Scientist: The target is N-formylglutamate amidohydrolase: MPGAKGEAAGSAGTAASGRQSALIGPGEPGPFRVLNPHGRARLLVVCDHASRRIPAALDDLGLDELALGRHIACDIGAGAVAELLSKRLDAPAVLAGYSRLVVDCNRGLDDPTSILAVSDGEFIPGNQGLSRDDKAERARQFFYPYHQAIRRRLESFERRNIVPAFVAVHSFTPIFKRVRRPWQIGILWDKDPRIPVPLLDKLQARGIAVGDNEPYSGKAPADHTVDHHAEGGGLPHVSIEIRQDLIDHPEGITRWAGILGDVLEEILADETLYRKFGETGDDS

The starting design is a 64-residue minibinder: MTAEEEFVKLQRKYLKANIKQLEELEKEFEKNPGDEKLEHYVITFSEHVQEQIENLERHEKELQ

Here is the predicted structure of the unmutated complex.
């Protein structure tokens, strides 16, 4: 029977949307990874810029290996740190499977910079002259699946009546527009102090050069993932930015994930953390 | 027309389209001056368009 068949096709293709212009091809990874899906911590870790991968259908966006290795394509080291934190803290994690250059999962789709034509002096050939349909296809295959995966993890907490902590992991280039950035870690937050304030205090106590909304601010509406999934739902949350030279090698990744793991473990031990921001008189 | 000249011509076309999009975004913000999201988009897209201008200018100088 098997030798006469030779039926390779149907099973993989028929599970897809049935669309003619699929960007993720057979044998390519999906638009996201879920790590430690059964983790017992009341925490979700996310990493929007974990990968530099471009789907084969987009032909590296016309970029060469040097360009794809730059900070424009991904948050160097952030995915590895997020993975170690997920393991250390026993928390589920959702990581984006493809480069922010394909479509930036940390920008709203109505953001005119959702898909960049240029980034830090680098022209992005495969992003030039995209039609509305081209942009919609990237959103359908990368943006929505990633955010739906985050939503599904949060729904799992909701079904168990858990209000989880929400931690986004990023990294930033040590030199930007010829200016050296002195912070080793930036803590991004707006209104909810429950994780950011103790995180700042504990990192400062360890002698770490920490930025309070530096180099990027959580008050700006440019942290879409956290704003959409965590702040909007009153979840205790923070976005963490690690300077890339500290985590562009294995020893640095281990060291800084360890530091963050130690500090977050202390913060997450606070039983009062796991409730919606601004709720009072809730009789649990 | 050389490949570099064709590239510059195409980039000039895309730059004009983005400048028009920026102008439309600025008008929308003028109608809604308290909208923090629109303000952010105007600022960041202006920076993006400026980067396109600088990139194009660099290529144009190479043609001279």
């Amino acid at each position: 029977m098997p030798g006469a068949k030779g039926e390779a096709a149907g099973s993989a293709g028929t599970a897809a949307s049935g669309r003619q212009s699929a960007l993720i091809g057979p044998g390519e990874p999906g638009p996201f990874r879920v790590l430690n899906p059964h983790g017992r911590a009341r925490l979700l870790v996310v990493c929007d810029h974990a990968s530099r991968r471009i789907p084969a259908a987009l032909d590296d966006l016309g970029l060469d290996e040097l360009a794809l290795g730059r900070h424009i394509a991904c948050d160097i080291g952030a995915g590895a740190v997020a993975e170690l934190l997920s393991k250390r803290l026993d928390a589920p994690a959702v990581l984006a499977g493809y480069s922010r250059l394909v479509v930036d999962c940390n920008r709203g789709l109505d953001d005119p910079t959702s898909i960049l034509a240029v980034s830090d002096g680098e022209f992005i050939p495969g992003n030039q002259g995209l039609s509305r349909d081209d942009k919609a296809e990237r959103a359908r295959q990368f943006f929505y699946p990633y955010h739906q995966a985050i939503r599904r993890r949060l729904e799992s907490f909701e079904r168990r009546n858990i209000v989880p902590a929400f931690v986004a992991v990023h990294s930033f280039t040590p030199i930007f527009k010829r200016v050296r950035r002195p912070w080793q870690i930036g803590i991004l937050w707006d209104k909810d102090p429950r994780i950011p304030v103790p995180l700042l205090d504990k990192l400062q106590a360890r002698g770490i050069a920490v930025g309070d909304n530096e180099p990027y601010s959580g008050k700006a509406p440019a942290d879409h993932t956290v704003d959409h999934h965590a702040e909007g739902g009153g979840l205790p949350h923070v976005s963490i930015e690690i300077r890339q030279d500290l985590i562009d090698h294995p020893e640095g990744i281990t060291r800084w994930a360890g530091i963050l793991g130690d500090v977050l473990e202390e913060i997450l031990a606070d039983e009062t953390l796991y409730r919606k921001f601004g709720e009072t008189g809730d009789d649990s | 027309m050389t490949a570099e000249e064709e590239f510059v011509k195409l980039q000039r076309k895309y730059l004009k389209a983005n400048i028009k999009q920026l102008e439309e975004l600025e008008k929308e913000f003028e109608k809604n001056p308290g909208d923090e999201k629109l303000e952010h988009y105007v600022i960041t897209f202006s920076e993006h368009v400026q980067e396109q201008i600088e990139n194009l200018e660099r290529h144009e100088k190479e043609l001279q």

Where do they meet?

Colleague: The binder's two helices lie against target loops, mainly between D110 and G129 and around P221. Helix 2 makes most of the contacts, including a salt bridge from the binder's K37 to the target's D110. All structures and binding effects here are computed predictions, not measurements.

Scientist: Would Y41A with E51M be a step backward for this binder?

Colleague: Yes, predicted binding worsens sharply. In helix 2, Y41 hydrogen-bonds to the target's D110 and lies against D110, D111 and P112, while E51 touches V118 and hydrogen-bonds to the backbone of D120 and G121. With the changes, no reliable pose emerges. Losing the ring, the carboxylate or both could be responsible.

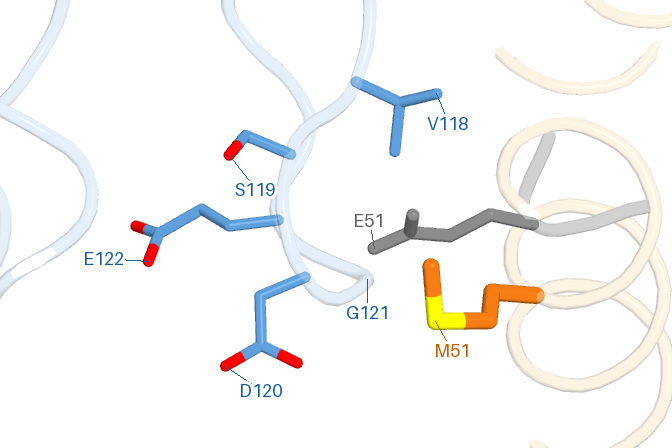
E51M beside target V118 to E122, with the old side chain gray, the new one orange and target residues blue. Throughout, dashed lines are the polar contacts of just the one model drawn; the text counts only contacts that most of the models share.

Scientist: Does N55A undermine what the starting design already does well?

Colleague: No, it is predicted to build on it. Both side chains touch the target's F123 from helix 2, but a small methyl group probably suits that ring better than a polar amide. The binder's Q11 also reaches Q128, and E51 trades its bond to G121 for a salt bridge with K177. This becomes the parent, the design that further changes build on.

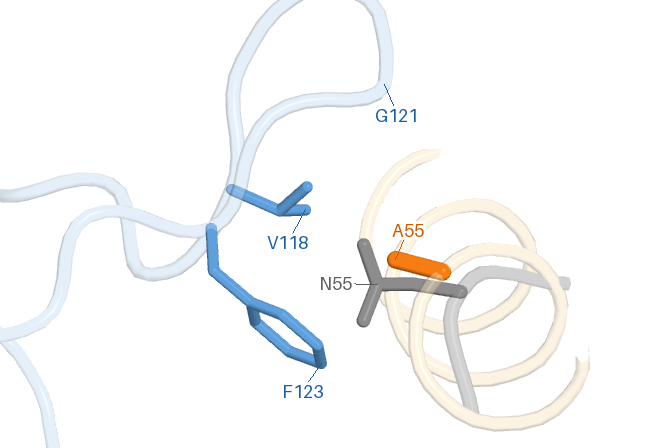
N55A with target V118, G121 and F123.

Scientist: Tell me plainly whether L10K with H59E helps or harms binding.

Colleague: It helps, by prediction, and both changes enter the parent. Position 10 in helix 1 has no lasting target contact either way. In helix 2, H59 rests on the target's F123, which glutamate only grazes. The contacts don't explain the gain.

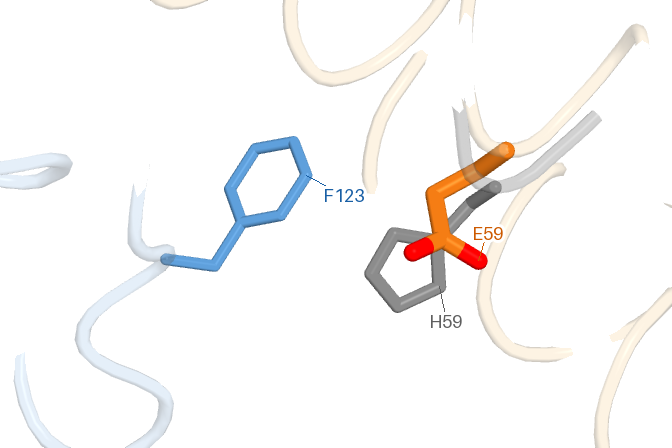
H59E with target F123.

Scientist: Does L56R reduce how well the binder holds on?

Colleague: Yes, the modelled hold is reduced, so the parent stays. L56 in helix 2 brushes the target's F123; arginine makes no lasting contact, and the binder's F7 and Q11 lose F123 too. Leucine may support the packing around that ring.

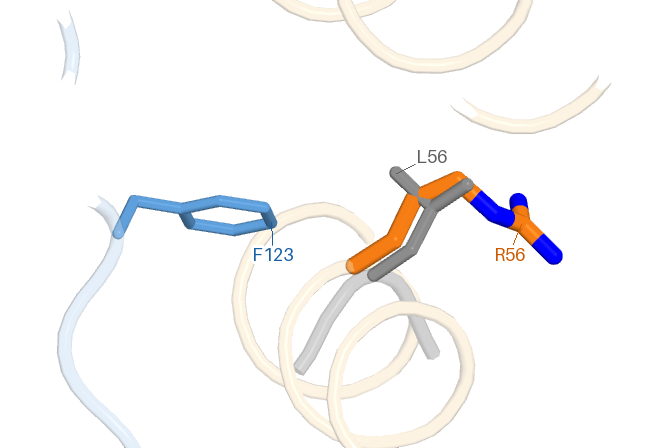
L56R with target F123.

Scientist: Would Y41F be a step backward?

Colleague: No, the prediction is more like standing still, and the parent keeps tyrosine. Phenylalanine gives up the hydrogen bond to the target's D110 but still covers D110, D111 and P112, so the hydroxyl seems dispensable.

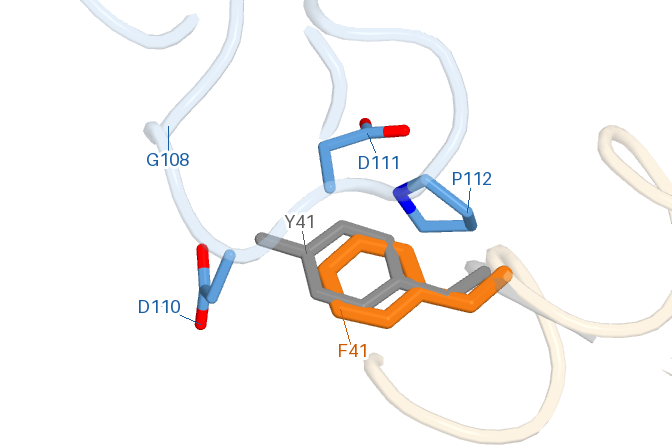
Y41F with target G108, D110, D111 and P112.

Scientist: Do L25P and E51L undermine the parent?

Colleague: Yes, severely in the prediction, and both are dropped. L25 only skims the target's P112, while E51 touches V118 and bonds to the D120 backbone; afterward, no dependable pose appears. Proline may disrupt helix 1, and leucine's side chain cannot hydrogen-bond, but the effects can't be separated.

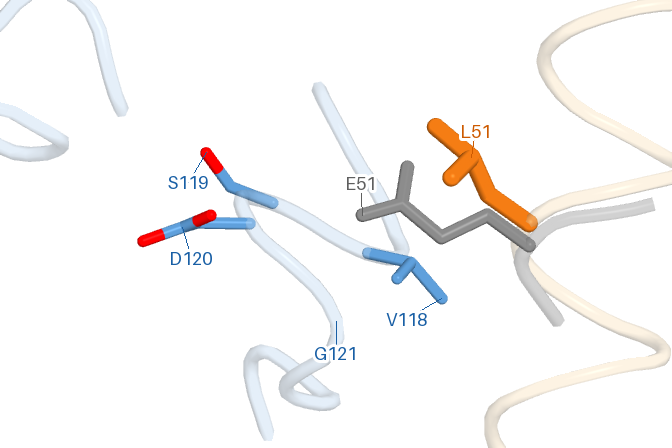
E51L with target V118 to G121.

Scientist: Does H40L with L56F help or harm?

Colleague: It harms predicted binding, so neither is kept. H40 in helix 2 lies against the target's P221 and A222, whereas leucine reaches only P221. Position 56 just grazes F123 either way. Lost coverage at 40 or extra bulk at 56 might be the cost.

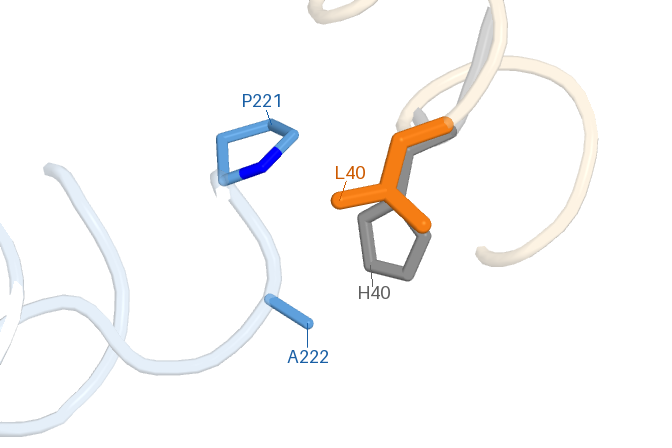
H40L with target P221 and A222.

Scientist: Do E36D and A55D loosen the hold?

Colleague: Yes, the computed hold is far weaker, and the parent stands. Position 36 in helix 2 only brushes the target's P221, before and after. D55 keeps alanine's contact with F123 and adds G121, but a charge pressed against that ring is plausibly costly.

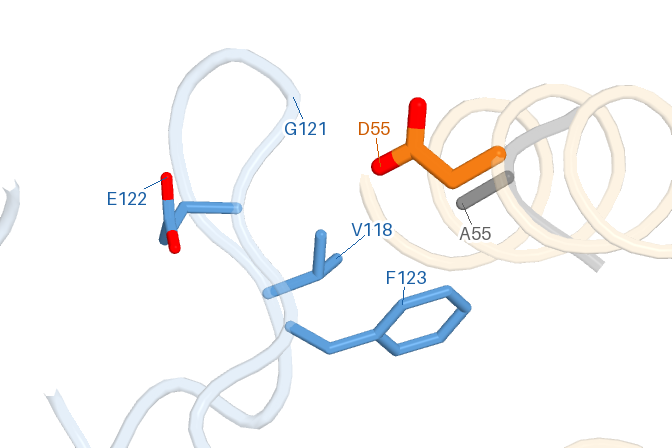
A55D with target V118, G121, E122 and F123.

Scientist: Is F7L a step backward?

Colleague: No, predicted binding stays about level, and F7 remains. In helix 1, phenylalanine touches the target's F123, while leucine merely skims P125. The binder's Q52 gains contact with A117, which may compensate.

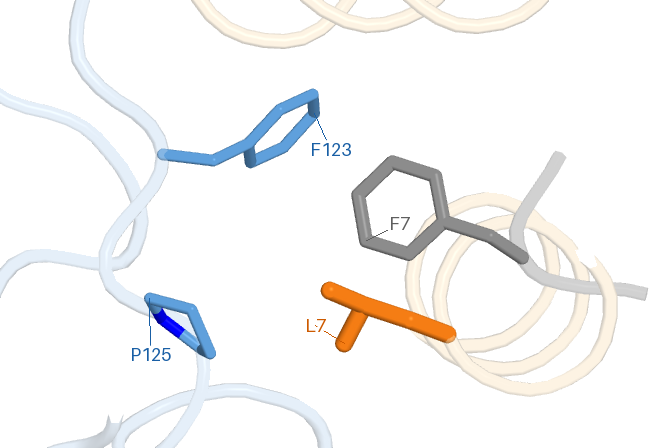
F7L with target F123 and P125.

Scientist: Does H48K with A55D undermine the parent?

Colleague: Yes, predicted binding falls steeply, and both are discarded. H48 in helix 2 nestles against the target's T113, L116, A117 and V118 and hydrogen-bonds to the A117 backbone; lysine retains only L116. D55 again touches G121 as well as F123. The binder's Q11 loses Q128, and R58 loses a backbone bond to G121. Either change could account for the fall.

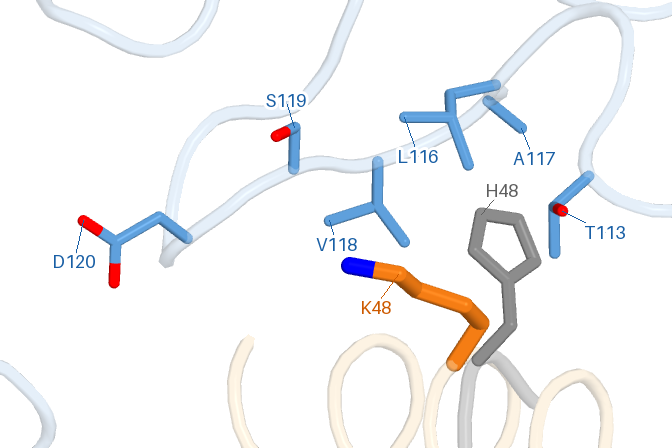
H48K with target T113 and L116 to D120.

Scientist: Plainly, do H40N and V49I help or harm?

Colleague: They are predicted to harm, so neither stays. Like leucine, asparagine at 40 keeps the target's P221 but loses A222. Position 49 in helix 2 makes no lasting target contact with either residue. A ring may fit better at 40, though V49I could also matter.

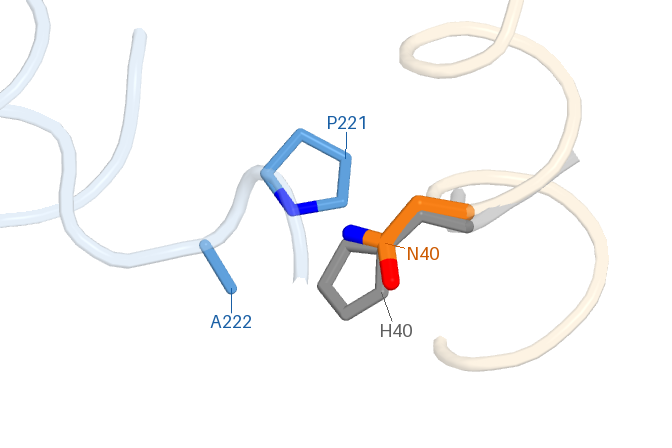
H40N with target P221 and A222.

Scientist: Do Q11D and N18H, both in helix 1, reduce the hold?

Colleague: No, the modelled hold is about the same, and the parent is unchanged. Position 11 still touches the target's F123 and Q128, and 18 still grazes A117. The binder's Q52 gains A117, while F7 loses F123 and E51 loses its bond to D120, perhaps balancing out.

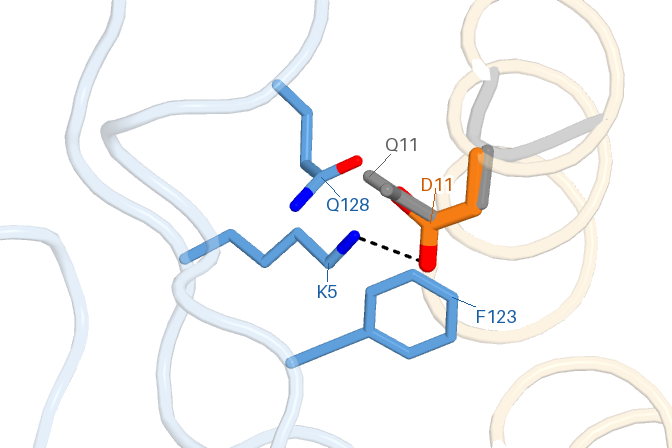
Q11D with target K5, F123 and Q128, the old binder laid onto the new pose.

Scientist: Would Q11L with F45Y be a step backward?

Colleague: No, a predicted step forward, and this becomes the parent. L11 keeps the target's F123 and Q128, and Y45 in helix 2 keeps P112. The binder's F7 shifts from F123 to P125, while Q52 and L56 settle against F123. A more nonpolar surround may suit that ring, but neither change can take the credit alone.

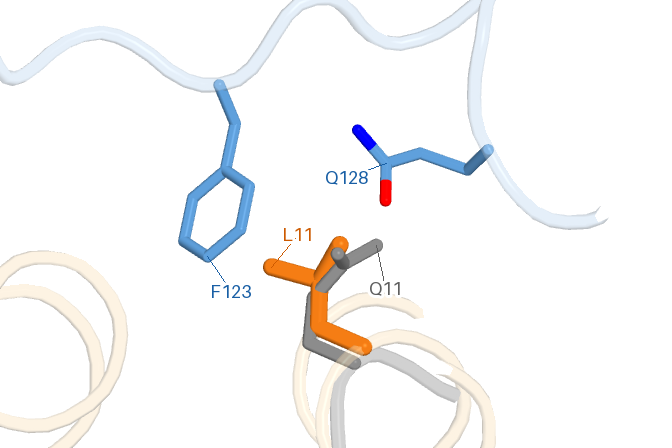
Q11L with target F123 and Q128.

Scientist: Do T44Q and H48D undermine that parent?

Colleague: Yes, predicted binding weakens, and both are dropped. In helix 2, glutamine at 44 loses threonine's light touch on the target's T113. Aspartate at 48 keeps only T113, giving up L116, A117, V118 and the backbone bond. Like lysine, it seems a poor substitute for histidine's ring, though both come with other changes.

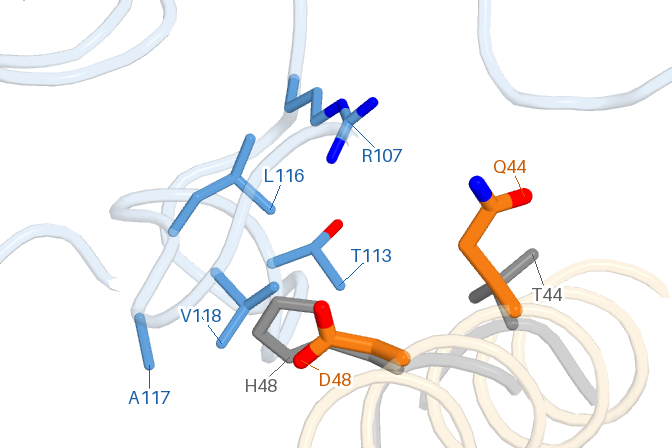
H48D and T44Q with target R107, T113, L116, A117 and V118.

Scientist: Does H40Y help or harm?

Colleague: Neither, really, in the prediction, so histidine stays. In this parent H40 touches just the target's P221; tyrosine spreads over A220, P221 and A222 without clear benefit. Covering A222 alone therefore seems not to explain the outcomes at 40.

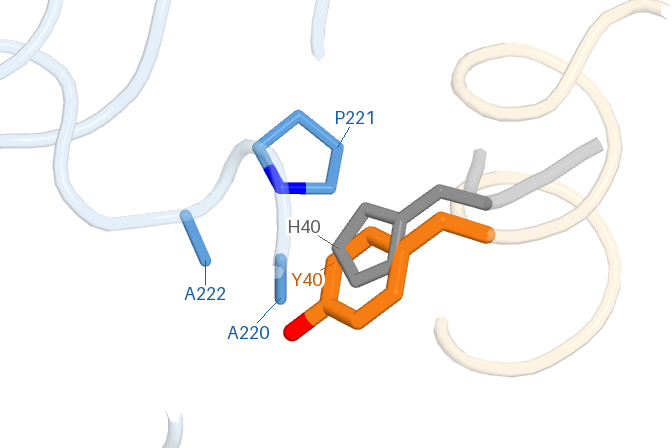
H40Y with target A220, P221 and A222.

Scientist: Which design comes out best?

Colleague: The one carrying L10K, Q11L, F45Y, N55A and H59E, with a confidently modelled interface and far better predicted binding than the start: MTAEEEFVKKLRKYLKANIKQLEELEKEFEKNPGDEKLEHYVITYSEHVQEQIEALEREEKELQ

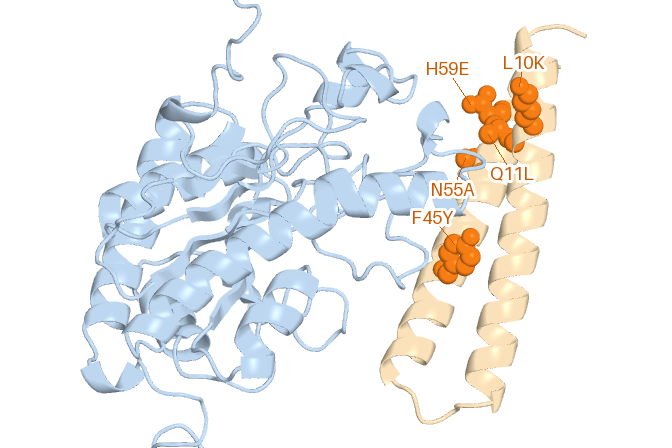
The final complex, target pale blue and binder pale orange, with side chains that differ from the start as orange spheres.

Scientist: So what does this target want from a binder?

Colleague: The predictions favor largely nonpolar packing around the target's F123, from a small A55 with L11 and L56. They favor aromatic rings at binder positions 41 and 45 against P112, with the hydroxyl at 41 optional, and histidine or tyrosine at 40 against P221. The best design also keeps H48 along T113 to V118, E51 and R58 bonded to the backbone around G121, and K37 paired with D110.

Arginine at 56 is disfavored on its own. Evidence from paired changes is less certain, but argues against aspartate at 55, lysine or aspartate at 48, nonpolar residues at 51, alanine at 41, leucine or asparagine at 40, and proline within a helix.